A binding site built from exposed β-strands poses a mixed chemical problem. Greasy and aromatic side chains lie next to glutamates and backbone groups that are normally satisfied by water, and a binder has to cover the former without leaving the latter short of partners. The site here belongs to a ubiquitin-like domain-containing protein from Devosiaceae, and the sequence used may be just one domain of it.

Target sequence: MSMQVFEVSIAIPGQAAETLTVQDERSLDKLSTALVDNGFITTEEVRVVWTGIEYQGRTNEYSAVEPVGEIALYAGNVLFVRRLELET

The binder is a nanobody of 119 residues with this starting sequence: QVQLVESGGGLVQAGGSLRLSCAASGSSVSYGATGWYRQAPGKQRELVAAILNPRNLLYADSVKGRFTISRDNAKNTVYLQMNSLKPGDTAVYYCNLRDVRDGRVHDYWGQGTQVTVSS

A model of the two together, with the target as the first chain:
């Protein structure tokens, strides 16, 4: 099963909204439903880095994904969840 | 402790086919870039084919139309199907995986598998 990758915007009292990236087997619909139904989700935080492979003088770009660790996200702090065009 | 284990190499007549496999552990074939390089005696290691996340495929000009790279994320394995082999394809083939740790890109290499194409 491919993991889906999501950008999550969160609000922390006293701070500007922040964005983090997660990977999860669930679709956007299932992830969002679980967040609302349970009030939170447990998922896996990742970091995404843009980089490239040089071939014949041309940079061939790709996105590299680094697992960070398990994270819980609480519905009261999530502003939006956006699926990215990545798989892992 | 990333490990890459190649298999599927051997001796084959020109015009024949081989399928190489690379089983990865300690990192994922889907986390960045994975692929195949080759090195013939007296030559520099050269790119053969790579899968660049999310879905971009990169092939060396010398193998386009003859070789196909693929991966199976569930098995954490990358494959190279080599068709219409030529003596010039004779080389040690190395699996490569690139991942990121602490924001830095790292390369990992297998031990290599010999492919020999006879006339």
């Amino acid at each position: 099963m491919s993991m889906q990758v999501f950008e999550v915007s969160i609000a922390i009292p006293g701070q500007a909204a922040e964005t983090l990236t997660v990977q999860d087997e669930r679709s956007l619909d299932k992830l969002s439903t679980a967040l609302v139904d349970n009030g939170f989700i447990t998922t896996e935080e990742v970091r995404v880095v843009w980089t490239g492979i040089e071939y014949q003088g041309r940079t061939n770009e790709y996105s590299a994904v680094e697992p960070v660790g398990e994270i819980a996200l609480y519905a009261g702090n999530v502003l939006f969840v956006r699926r990215l065009e990545l798989e892992t | 402790q990333v490990q890459l284990v190649e298999s599927g190499g051997g001796l084959v007549q020109a015009g024949g086919s081989l399928r190489l496999s690379c089983a990865a552990s300690g990192s994922s074939v889907s986390y960045g870039a994975t692929g195949w390089y080759r090195q013939a005696p007296g030559k520099q290691r050269e790119l053969v084919a790579a899968i660049l996340n999310p879905r971009n495929l990169l092939y060396a000009d010398s193998v386009k139309g003859r070789f196909t790279i693929s991966r199976d994320n569930a098995k954490n394995t990358v494959y190279l199907q080599m068709n219409s082999l030529k003596p010039g394809d004779t080389a040690v083939y190395y699996c490569n995986l690139r991942d990121v740790r602490d924001g830095r890109v790292h390369d990992y290499w297998g031990q290599g598998t010999q492919v020999t194409v006879s006339s």

Residues are numbered sequentially along each chain, without an antibody numbering scheme. Every structure, and every judgment of whether binding rises, falls or holds, comes from computation rather than measurement.

In the starting model, the nanobody's CDR2 lays L52 and L58 across a patch formed by target I53, Y55, N60 and Y62, while its R55 forms a salt bridge with target E87. From CDR1, Y31 pairs backbone to backbone with target V65, and from CDR3, V100 rests on target V49, A64 and E66. Each variant is compared with the parent sequence, meaning the best design up to that point.

The first variant carries Y59->F in CDR2, and its predicted target binding is preserved. The tyrosine only grazes target Y55, and phenylalanine does the same. The hydroxyl that distinguishes them appears to contribute little, and the parent sequence stays as it is.

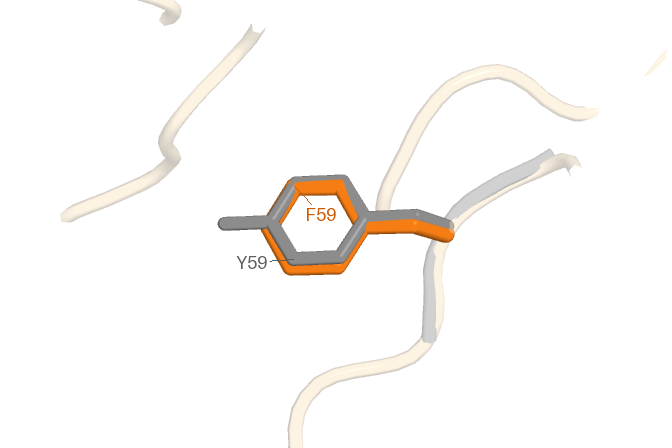
Y59->F in close-up, with the old side chain gray and the new one orange; target residues, blue in these views, are too distant to be drawn here. Throughout, dashed lines are the polar contacts of just the one model drawn; the discussion ignores those that don't recur across predictions.

Once L58->Q is made in CDR2, the predicted interaction with the target is severely undermined. The leucine lies against target Y55 and N60, whereas the glutamine variant cannot be placed reliably on the target. Glutamine is similar in size but ends in an amide that is costly to strip of water, which suggests that this spot prefers a nonpolar surface. Leucine stays.

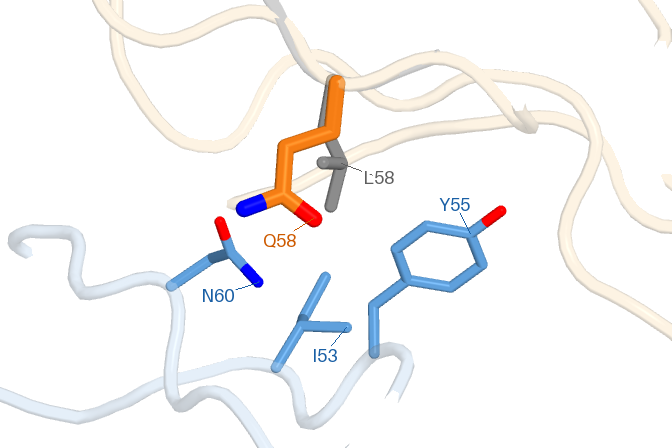
L58->Q laid onto the parent's pose, with target I53, Y55 and N60.

R104->E in CDR3 gives a better predicted binder. Neither side chain keeps up any contact with the target, so the interface does not explain the gain. Nor is simple charge attraction a likely reason, since the site is already acidic. An effect on the loop's own conformation is possible. This variant becomes the parent sequence.

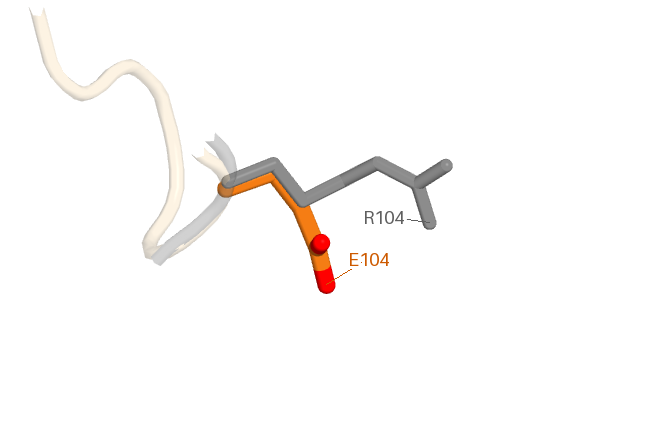
R104->E, with no target residue near enough to be drawn.

Swap in D99->L, also in CDR3, and the nanobody is expected to end up a stronger binder. Position 99 has no lasting target contact before or after, but other loops settle differently. Binder Y31 leaves target Q23 and T88 to lie against target E44 and hydrogen-bond with it, and binder P54 trades target L86 for S2. The benefit may therefore be indirect, arising from how the loops are presented. L99 joins E104 in the parent sequence.

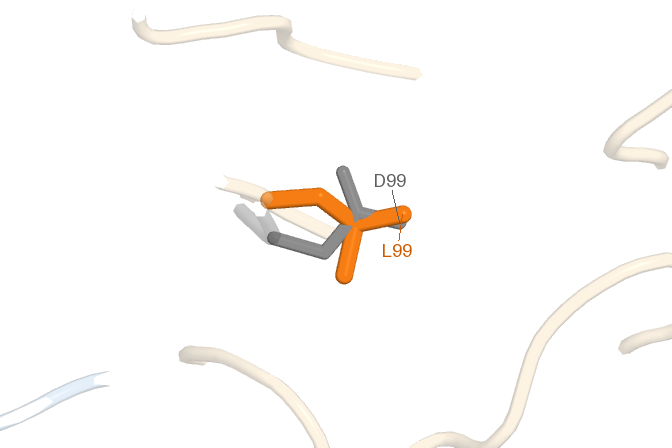
D99->L, with no target residue within drawing distance.

With the CDR1 mutation Y31->N, computed target binding is diminished. The tyrosine hydrogen-bonds to target E44 and touches target E44, V65 and P67; the shorter asparagine keeps only the backbone pairing with V65. Binder A33, R98 and V100 pick up contacts, while the binder's hold on target M1 and S2 slips. In this sequence context the ring's reach seems useful, and Y31 is retained.

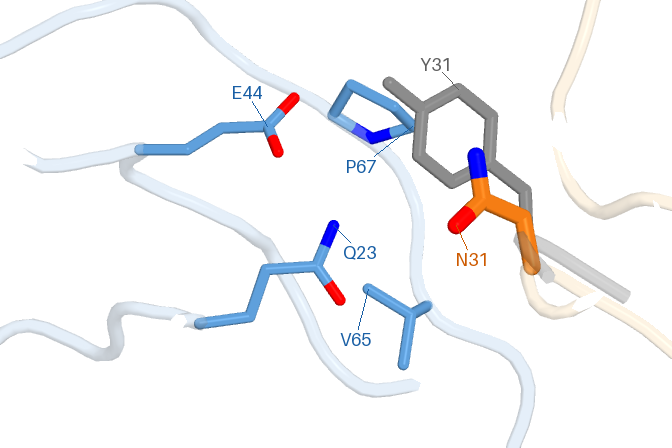
Y31->N, with target Q23, E44, V65 and P67.

Once P54->V is made in CDR2, the modelled interaction remains about as strong as in the parent sequence. Valine covers target S2, E87 and T88 just as proline does, and neighboring binder N53 gains a contact with target L86. A small nonpolar side chain seems sufficient, with no need for proline's rigid ring. The mutation is not adopted on this showing.

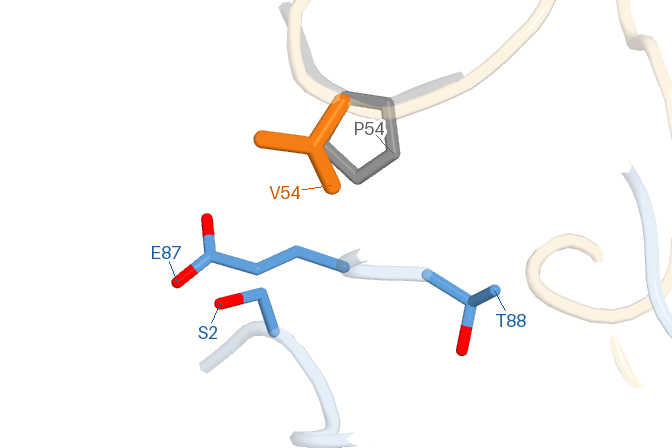
P54->V, with target S2, E87 and T88.

Y31->V, N53->Q, R98->F and G103->H together give a far worse predicted binder, with no dependable model of the complex. In the parent, binder R98 hydrogen-bonds to the backbone of target G52, which phenylalanine's side chain cannot do, and valine at 31 lacks the hydroxyl that meets target E44. Binder N53 and G103 have little or no contact to lose. No single mutation can be blamed, and the set is dropped.

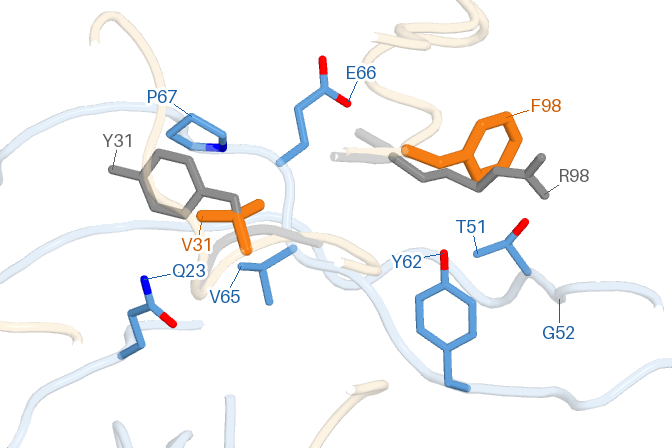
Y31->V and R98->F laid onto the parent's pose, with target residues including Q23, G52, Y62, V65 and P67.

Swap in R55->D in CDR2 and the nanobody becomes a much weaker binder by prediction. The arginine's salt bridge with target E87 disappears, and the aspartate finds no stable partner. Replacing a long cation with a short anion beside a glutamate plausibly turns attraction into repulsion. The disturbance also reaches CDR1, where Y31 loses its backbone pairing with target V65. Arginine is kept.

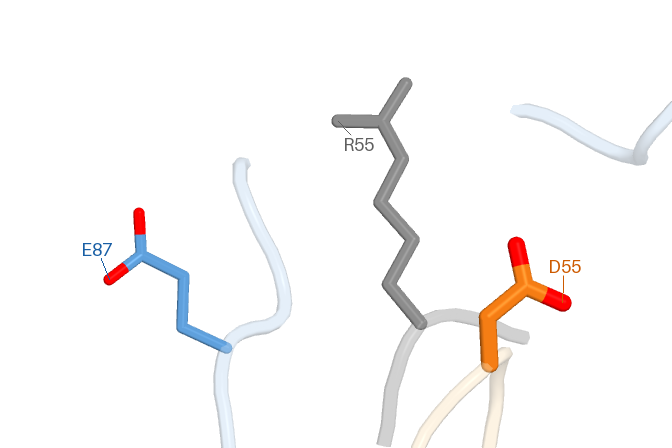
R55->D, with target E87.

In the variant combining Y31->I, R55->H, D102->N and G103->H, predicted target binding is sharply diminished. Isoleucine holds on to target V65 but not E44 or P67, and histidine at 55, shorter than arginine and mostly neutral, makes no bridge to target E87. Asparagine at 102 removes a negative charge near target E66 while keeping the backbone hydrogen bond to it, and histidine at 103 only brushes target R47 and E66. The pose shifts, and binder P54 loses its contacts. Any benefit from the charge relief is hidden in the combination, which is discarded.

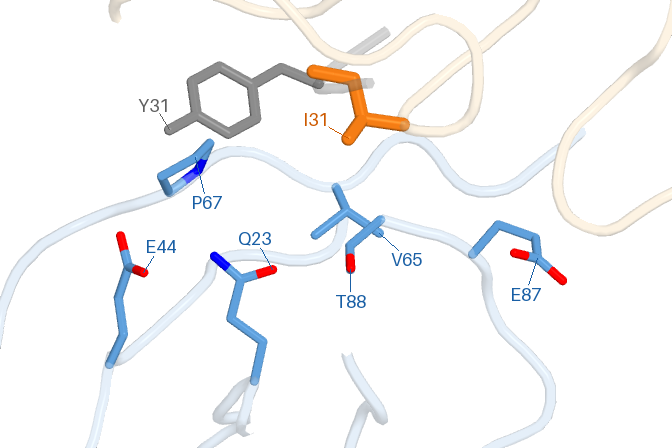
Y31->I, with target Q23, E44, V65, P67, E87 and T88.

Once L58->P is made, the computed interaction is undermined. Proline still touches target Y55, and its backbone gains a hydrogen bond to that residue, but the contact with target N60 is gone. Binder Y31 also moves from target E44 back to Q23. Taken with the glutamine result, this suggests that position 58 benefits from leucine's reach as well as its nonpolar character. The parent sequence is unchanged.

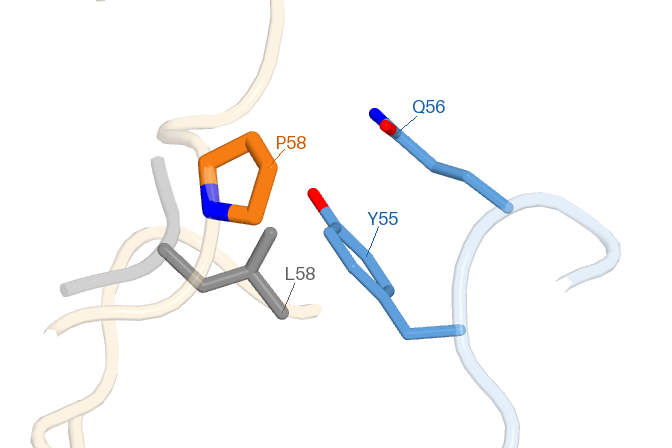
L58->P, with the old binder laid onto the new pose and target Y55 and Q56 drawn.

Y31->W, L58->V, Y59->N and R98->Y yield a far worse binder in the prediction, and no trustworthy pose emerges. The set enlarges the ring beside target E44 and P67, shortens the side chain on target Y55 and N60, removes a peripheral aromatic and replaces the arginine that bonds to target G52. Several of these could matter, and none is carried forward.

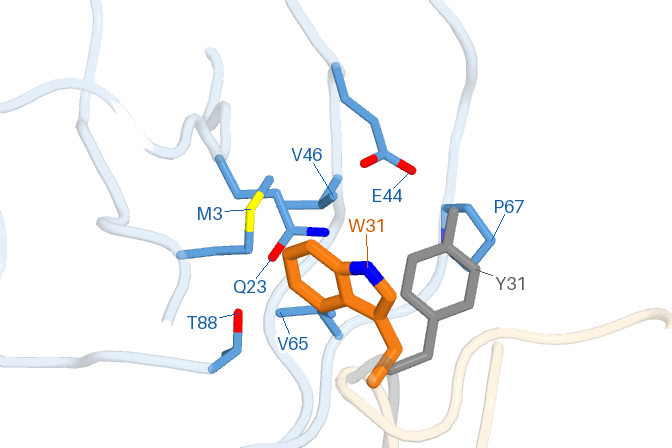
Y31->W laid onto the parent's pose, with target residues including Q23, E44, V65 and P67.

Swap in L52->P, R55->K, N56->L and L58->F, all in CDR2, and the expected result is a much weaker binder. The model cannot settle on a binding mode. Both leucines on the patch around target I53, Y55, N60 and Y62 change shape, and proline may also distort the backbone. Lysine keeps the charge facing target E87, but this rejected set cannot show whether it could stand in for arginine.

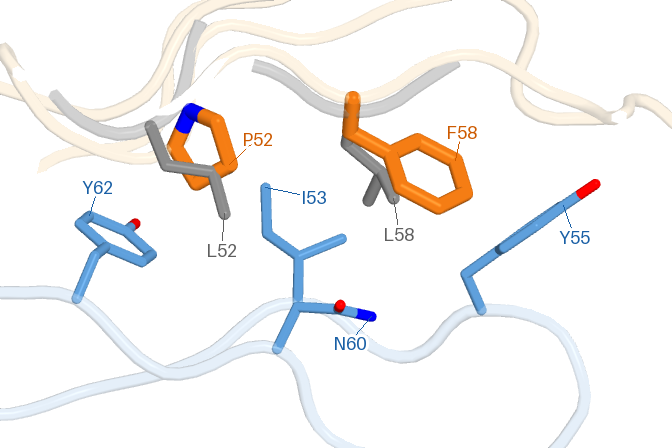
L52->P and L58->F laid onto the parent's pose, with target I53, Y55, N60 and Y62.

With S30->P, Y31->S, L52->W and L58->F, modelled target binding is greatly diminished, and the complex is too uncertain to read. In the parent, binder S30 touches target T88, and L52 fits against target I53, N60 and Y62. Larger rings at 52 and 58 may crowd that patch, although the two CDR1 mutations could equally be responsible. The parent sequence stands.

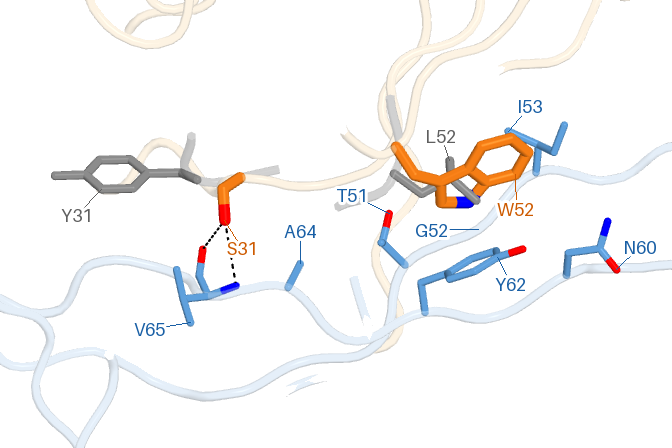
Y31->S and L52->W, with target residues including I53, N60, Y62 and V65.

Once Y31->S, N53->D, P54->Y and V100->Y are made, the predicted interaction is badly undermined, leaving no credible pose. Aspartate at 53 brings a negative charge near target E87, serine at 31 gives up the ring, and bulky tyrosines replace compact residues resting on the target's chain ends and on its V49 and T51. Repulsion and crowding are both plausible, but cannot be told apart. The variant is set aside.

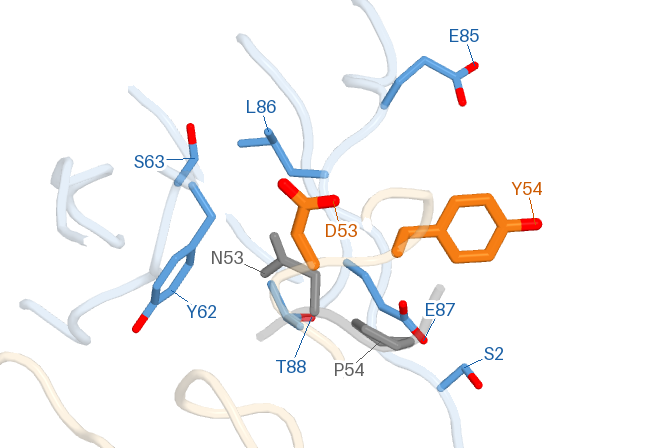
P54->Y and N53->D, with target residues including S2, Y62, L86, E87 and T88.

G32->D in CDR1 makes a far worse predicted binder. Glycine barely reaches target A64, and aspartate only skims target A64 and V65. Next door, however, binder Y31 loses both its backbone pairing with target V65 and its hold on E44, and new CDR3 contacts do not make up the difference. Glycine probably supplies the room or backbone flexibility that this pairing needs, so it stays.

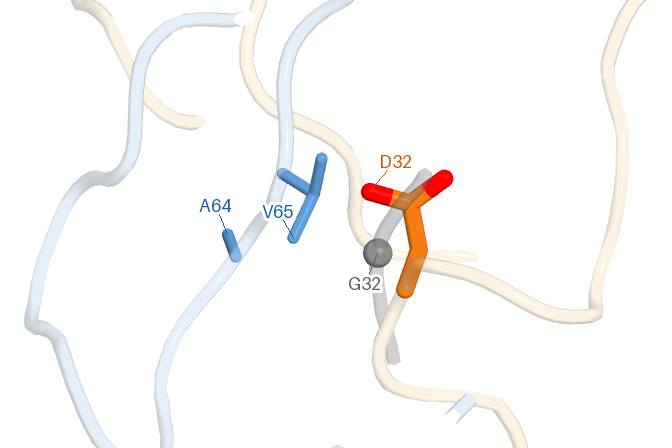
G32->D, with target A64 and V65.

Swap in S28->N, Y31->N, P54->V and R101->V, and the nanobody is predicted to end up a stronger binder. N31 gives up target E44 and P67 but still pairs with and lies against target V65. V54 forms a backbone hydrogen bond with target T88, and binder N53 and R55 close in on the same C-terminal stretch. N28 just brushes target Q23, and V101, like the arginine before it, hardly meets target E66. Some contacts go, including those of binder L58 and D61 with target Y55.

Alone, Y31->N lowers predicted binding and P54->V leaves it level, so this gain depends on the other mutations or on the combination. All four enter the parent sequence.

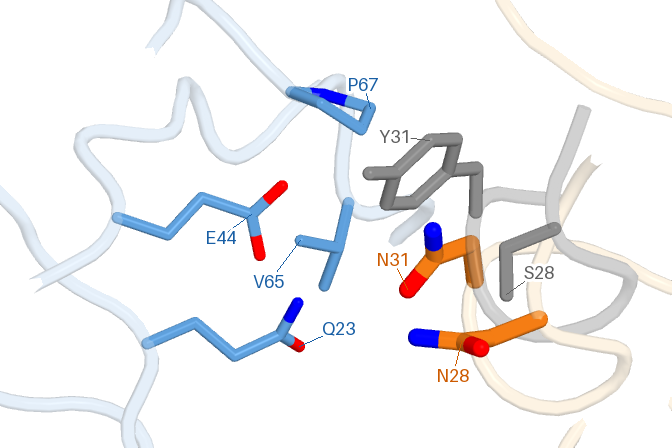
Y31->N and S28->N, with target Q23, E44, V65 and P67.

In the variant with A33->T, L52->F, V100->K and D102->K, computed target binding is drastically diminished, and no reliable pose is found. The lysines might seem to suit target E66, but one displaces a valine that rests on target V49 and E66. Meanwhile binder positions 33 and 52 both grow, while sharing target I53 and Y62. Overfilling that patch is one possible cause, and the set is not kept.

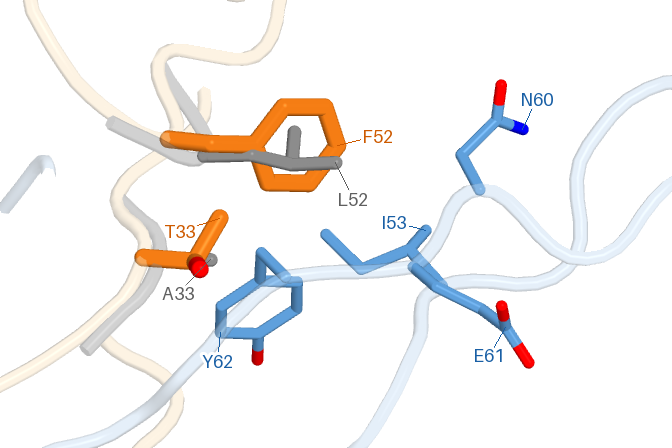
L52->F and A33->T laid onto the parent's pose, with target I53, N60, E61 and Y62.

Once H106->E is made in CDR3, the predicted interaction is preserved at about the parent's level. Neither residue engages the target consistently, and unlike the glutamate at binder position 104, this one brings no evident gain. The parent sequence is retained.

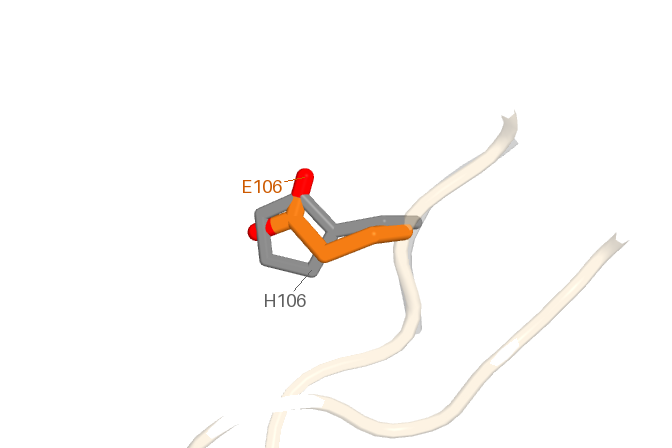
H106->E, with no target residue close enough to be drawn.

The best design overall carries S28->N, Y31->N, P54->V, D99->L, R101->V and R104->E. Its predicted binding is far better than that of the starting design, although the modelled interface is only moderately certain.

Final sequence: QVQLVESGGGLVQAGGSLRLSCAASGSNVSNGATGWYRQAPGKQRELVAAILNVRNLLYADSVKGRFTISRDNAKNTVYLQMNSLKPGDTAVYYCNLRLVVDGEVHDYWGQGTQVTVSS

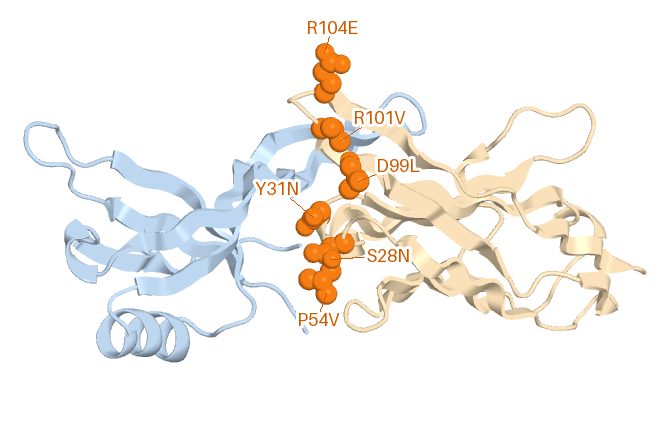
The whole final complex, with the target pale blue, the binder pale orange and the side chains that differ from the start as orange spheres.

For this target, the predictions favor compact nonpolar side chains over the patch around its I53, N60 and Y62, supplied by binder A33, L52 and L58, with framework L47 on target Y55. The evidence is most direct for leucine at 58. They favor arginine at binder position 55 opposite target E87, and glycine at 32 beside the backbone pairing of position 31 with target V65. Position 31 itself can be tyrosine or, in suitable company, asparagine, and 54 accepts proline or valine. In CDR3, R98 reaches the backbone of target G52, V100 covers target V49, and the backbone of D102 and G103 bonds to target E66, though none of these is tested alone. Away from the contacts, leucine at 99 and glutamate at 104 are favored for reasons that remain unclear.

The predictions argue against aspartate at binder position 32 or 55, and against glutamine or proline at 58. They also discourage changing several of the central packing residues together, especially to bulkier ones, since such variants repeatedly lose a well-defined pose.